Biochemist: A methionine sits in a loop at the binding site of this PTS EIIA type-1 domain-containing protein from Erysipelotrichaceae, and an 88-residue minibinder is set against it.

The target: MFFKKKVKVEAKKGIVTVAKGSLKPITEVEDQVFASKAMGDGYAVAPTEGTICAPASGTIGSIFPTKHAITMVANDGKEIMVHMGIDTVNLKGEGFTSKVKEGQKVVAGEPIALMDLQAIAPKVPSTDVMVIFLNLDGQSVEVKTGPCELAEEDRINVA

The starting binder: QEDPEFQSYKFIFEFLQVIKQFVKNGPPPEDKKELKRVLRREFKEFVRENVEGVSEEDIEEAFEEQYFIFFLAYRREVRLLRLRRRRQ

How do they meet?

Structural biologist: Every structure and outcome here is computed, not measured. The binder's first helix lies against target Q32, V33, S36 and A38. Its third helix covers that methionine, M39, along with target F64 and M81, and forms salt bridges to target E79 and D137.

Biochemist: Take the first trial. How does L72I/R76K/R79H compare with the starting parent?

Structural biologist: It probably underperforms, so the parent stays. All three are in the third helix, where L72 touches target F64, T71 and M81, R76 meets M39 and hydrogen-bonds to the L134 backbone, and R79 rests against N135. Shorter basic side chains may not reach as far, but the variant cannot be placed reliably, so the cause is uncertain.

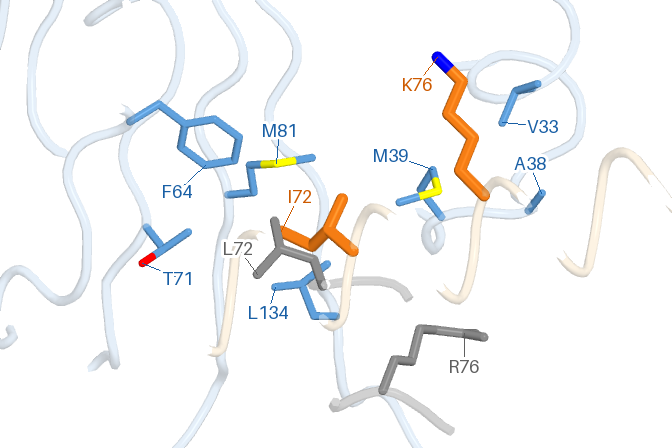
L72I and R76K near target M39, F64, M81 and L134, with old side chains gray, new ones orange and target residues blue. Each close-up shows one of several predicted models, with close polar atoms joined by dashes; the description keeps to bonds found in a majority of the models.

Biochemist: Does Y9G improve affinity?

Structural biologist: Yes, predicted affinity improves greatly, and this becomes the parent. In the first helix, Y9 lies against target Q32, V33 and S36, whereas glycine only grazes D31, V33 and D87. Binder F13 takes over the tyrosine's partners, although L72 loses target F64 and M81. I infer that the bulky ring keeps the helix from seating well.

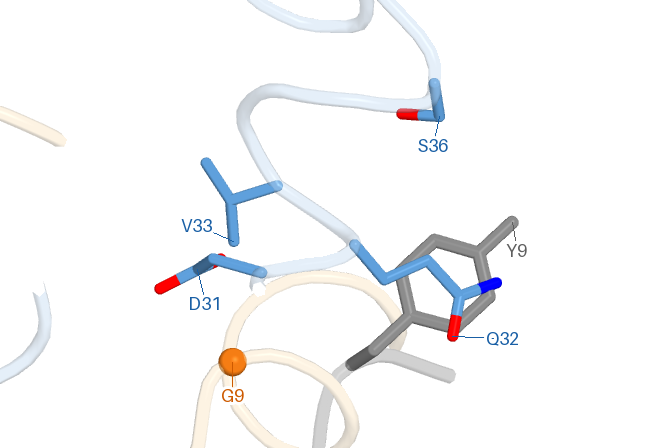
Y9G beside target D31, Q32, V33 and S36.

Biochemist: If we swap in F13E, does the binder hold on differently?

Structural biologist: Yes, its predicted hold weakens, so we keep F13. Glutamate hydrogen-bonds to target Q32 and S36 but gives up the ring's contacts with V33 and A38. Polar bonds apparently cannot replace that nonpolar cover.

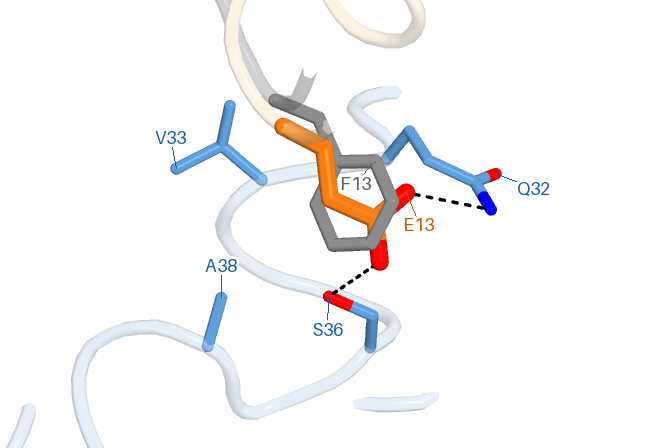
F13E with target Q32, V33, S36 and A38.

Biochemist: Does F68M/L72F bind more tightly than the parent?

Structural biologist: Yes, it is predicted to, and both substitutions carry forward. M68 keeps target F64 but lets go of P65. Where L72 now touches only target L134, phenylalanine also reaches T71 and M81, and binder G9 gains a backbone hydrogen bond to target D87. The larger ring may fill this largely nonpolar surface better, though either substitution could be responsible.

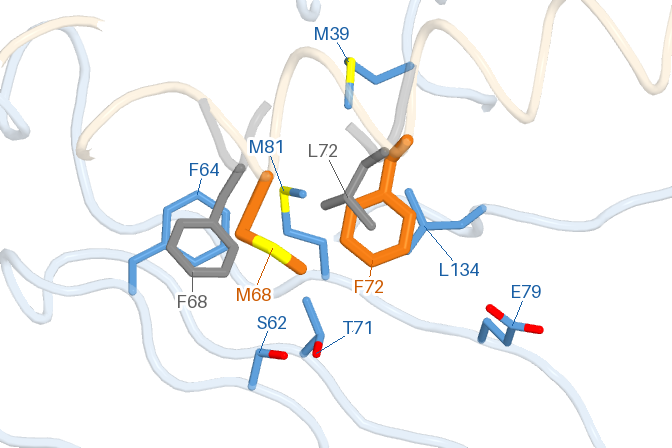
L72F and F68M among target F64, T71, M81 and L134.

Biochemist: Describe how F13Y binds.

Structural biologist: About as the parent does, by prediction, so it is not adopted here. Tyrosine meets the same target residues, Q32, V33 and S36, and its hydroxyl seems to add little.

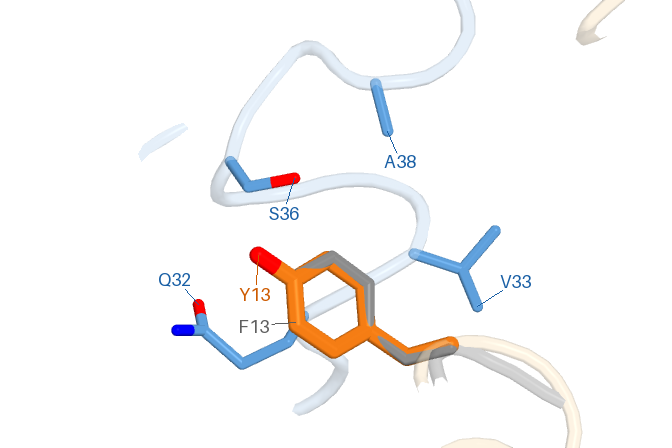
F13Y alongside target Q32, V33, S36 and A38.

Biochemist: What is Q66K likely to do to binding?

Structural biologist: Likely diminish it, so it is dropped. Binder Q66, in the third helix, only brushes target V89, and lysine brushes D87 too without forming a salt bridge. Binder G9 loses its bond to that aspartate and F13 loses target V33. Other contacts appear, but a disturbed first helix may outweigh them.

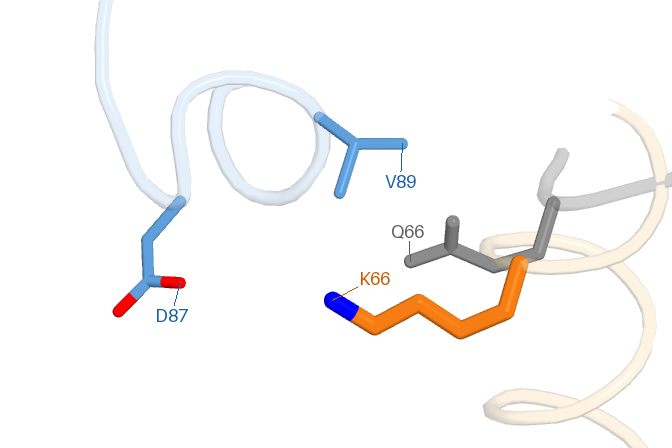
Q66K near target D87 and V89.

Biochemist: How does P4V/R75A compare with the parent?

Structural biologist: It probably underperforms, and is set aside. In the binder's opening loop, valine makes firmer contact with target N90 than proline does, but alanine removes the salt bridge from binder R75 to target E79. I suspect the lost charge pair, without being able to separate the two effects.

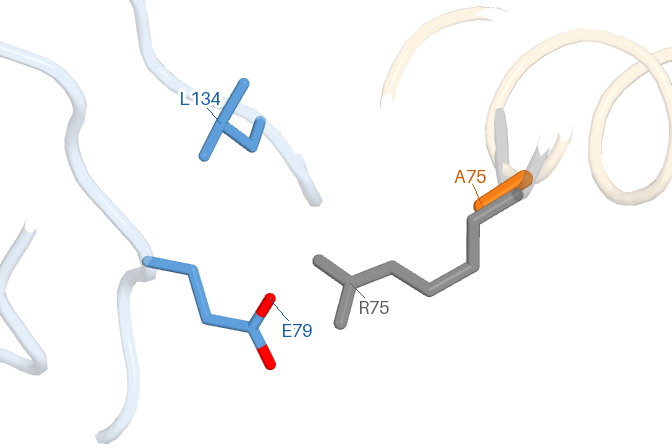
R75A near target E79 and L134.

Biochemist: Does E65Y/A73K/L83I improve affinity?

Structural biologist: No, predicted affinity drops sharply, and the parent stands. Along the third helix, E65 touches target T66 and V89 and pairs with K92, while A73 skims M39 and L83 skims D137. Tyrosine cannot keep that salt bridge, and lysine may crowd the methionine, but no dependable model of the complex emerges to check either idea.

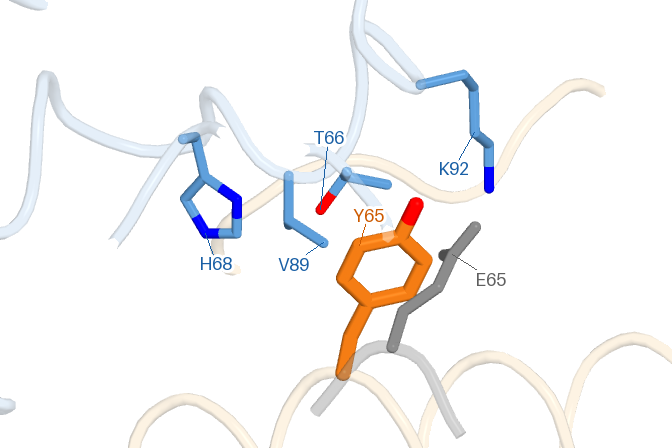
E65Y laid onto the parent's pose, with target T66, H68, V89 and K92.

Biochemist: If we swap in G9W/F72Y/R75Y, does the hold change?

Structural biologist: Yes, it is expected to be far weaker, so none is kept. Tryptophan restores bulk where binder G9 bonds to target D87, Y72 brings a hydroxyl to the ring that meets target T71, M81 and L134, and Y75 lacks the charge to pair with target E79. Any could hurt, and the variant's position is too uncertain to say which.

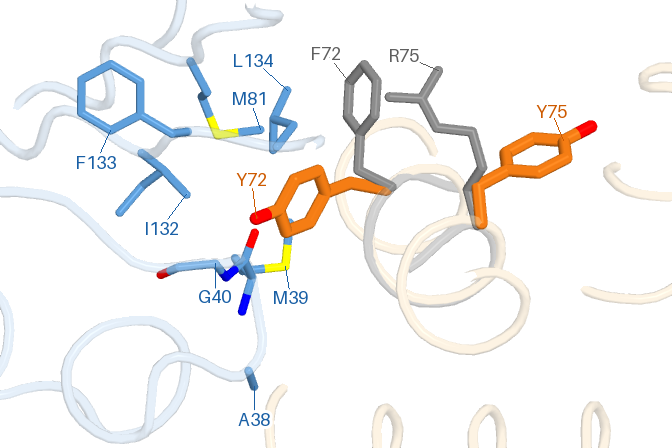
F72Y and R75Y laid onto the parent's pose, near target M39, M81 and L134.

Biochemist: Does L16Y bind more tightly?

Structural biologist: No, predicted binding is much weaker, and leucine stays. L16, in the first helix, rests against target V33. Tyrosine instead reaches A38 and hydrogen-bonds to its backbone, while binder I12 also loses V33. The larger side chain seems to pull nonpolar cover off that valine.

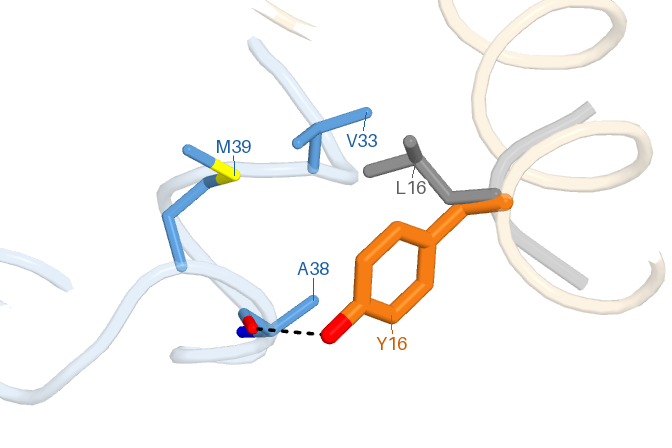
L16Y near target V33, A38 and M39.

Biochemist: Describe how D3P/I69D binds.

Structural biologist: Far more weakly than the parent, by prediction, so it is discarded. Binder D3 touches target N90 from the opening loop, and I69 in the third helix sits among target M39, F64 and M81. Burying a carboxylate there should be costly, but the model gives no trustworthy arrangement, and the proline may contribute.

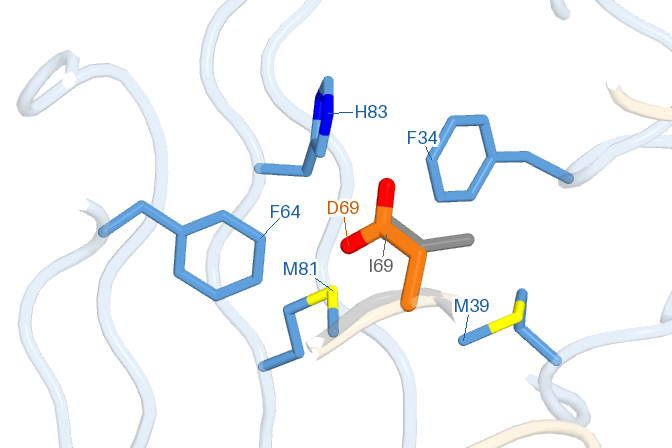
I69D laid onto the parent's pose, among target F34, M39, F64, M81 and H83.

Biochemist: What is Q66I/R75E likely to do?

Structural biologist: Likely diminish binding a great deal, so the parent remains. Isoleucine settles against target V89, which binder E65 then loses. At binder position 75, glutamate breaks the salt bridge and puts a like charge near target E79. That fits the R75A result, though again there is a companion substitution.

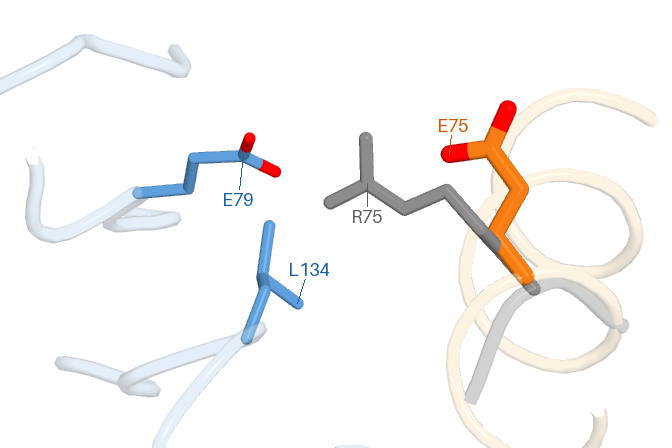
R75E with target E79 and L134.

Biochemist: How does F13H/F72A/L83F compare?

Structural biologist: It probably underperforms by a wide margin, and is not retained. H13 keeps target Q32 and V33 and hydrogen-bonds to S36, and F83 meets target D137 more firmly than leucine does. But A72 keeps only target L134, leaving T71 and M81. That gap is my main suspect among the three.

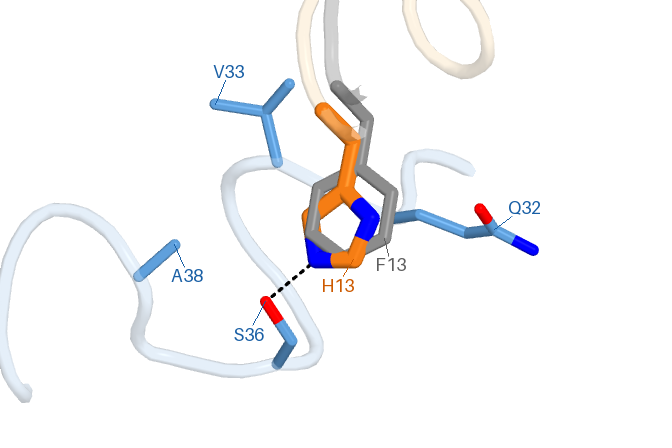
F13H beside target Q32, V33, S36 and A38.

Biochemist: Does F13Y/E65L/I69L improve affinity?

Structural biologist: Yes, predicted affinity improves, making this the parent. Y13 adds target A38 to its contacts. L65 trades the salt bridge for nonpolar contact with target K92 and keeps V89. L69 retains M39 but leaves F64 and M81, while binder F72 extends to target S62 and F64. Since F13Y alone changes little, the gain presumably needs one or both leucines. It comes despite binder G9 losing its hydrogen bond.

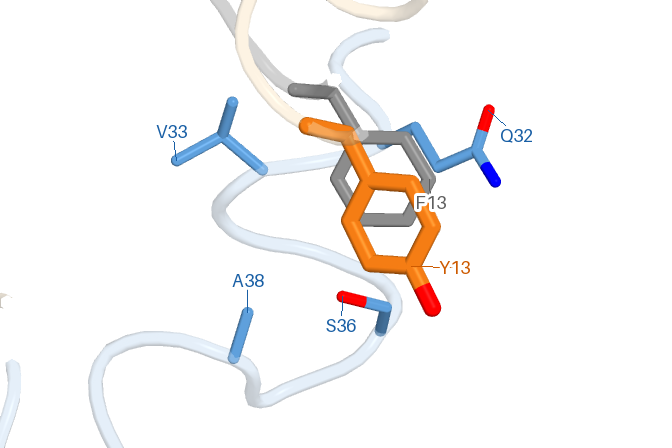
F13Y against target Q32, V33, S36 and A38.

Biochemist: If we swap in E5N/S8K, does the binder hold on differently?

Structural biologist: Yes, its predicted hold is far weaker, so both are left out. Neither loop residue has a stable target contact in the parent. N5 still has none, but K8 forms a salt bridge with target E102, outside the site, and the binder docks differently. The new charge may favor a poorer arrangement.

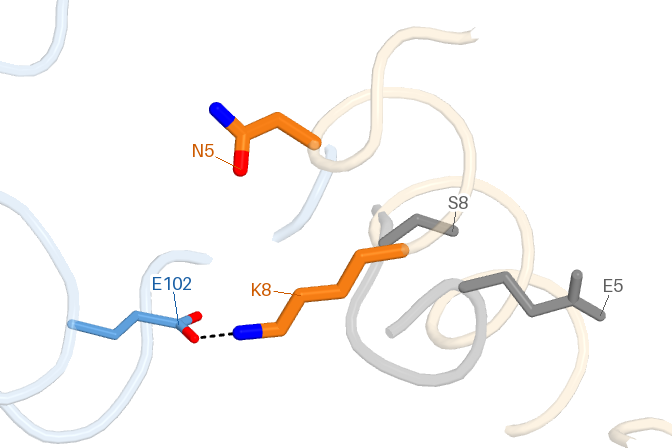
S8K and E5N with target E102, the parent laid onto the variant's pose.

Biochemist: Does Q7N bind more tightly?

Structural biologist: No, predicted binding is essentially unchanged, and the parent stays. Binder Q7 grazes target D87 and N90, and asparagine hydrogen-bonds to N90. A bond from a loop may gain little over bonding to water.

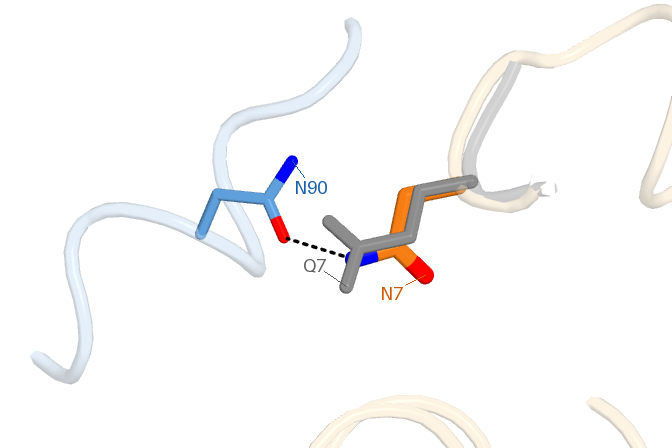
Q7N beside target N90.

Biochemist: Which design comes out best?

Structural biologist: The one carrying Y9G/F13Y/E65L/F68M/I69L/L72F. It is predicted to bind far better than the start, with a confidently modelled interface.

Its sequence: QEDPEFQSGKFIYEFLQVIKQFVKNGPPPEDKKELKRVLRREFKEFVRENVEGVSEEDIEEAFELQYMLFFFAYRREVRLLRLRRRRQ

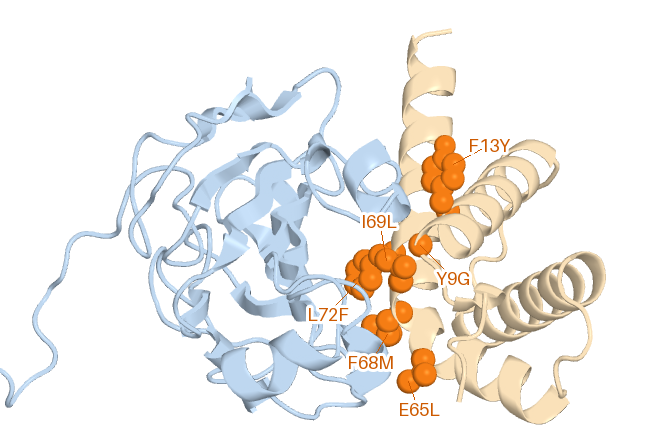
The final complex, target pale blue and binder pale orange, with side chains that differ from the start as orange spheres.

Biochemist: So what does this target want from a binder?

Structural biologist: In the binder's first helix, the predictions favor glycine at 9, phenylalanine or tyrosine at 13, and I12 and L16 covering target V33. In the third, they favor nonpolar side chains: L65 against target V89 and K92, M68 against F64, L69 and A73 against M39, and F72 spanning S62, F64, T71 and M81. Around those, binder R76 bonds to the target backbone at A38 and M39, and binder R75 and R87 pair with target E79 and D137.

Single substitutions argue against tyrosine at binder position 9 or 16, glutamate at 13 and lysine at 66. Combined ones suggest, less firmly, avoiding acid at 69, a small residue at 72, loss of the positive charge at 75 and lysine at 8. Overall, the predictions favor well-fitted nonpolar cover over extra hydrogen bonds.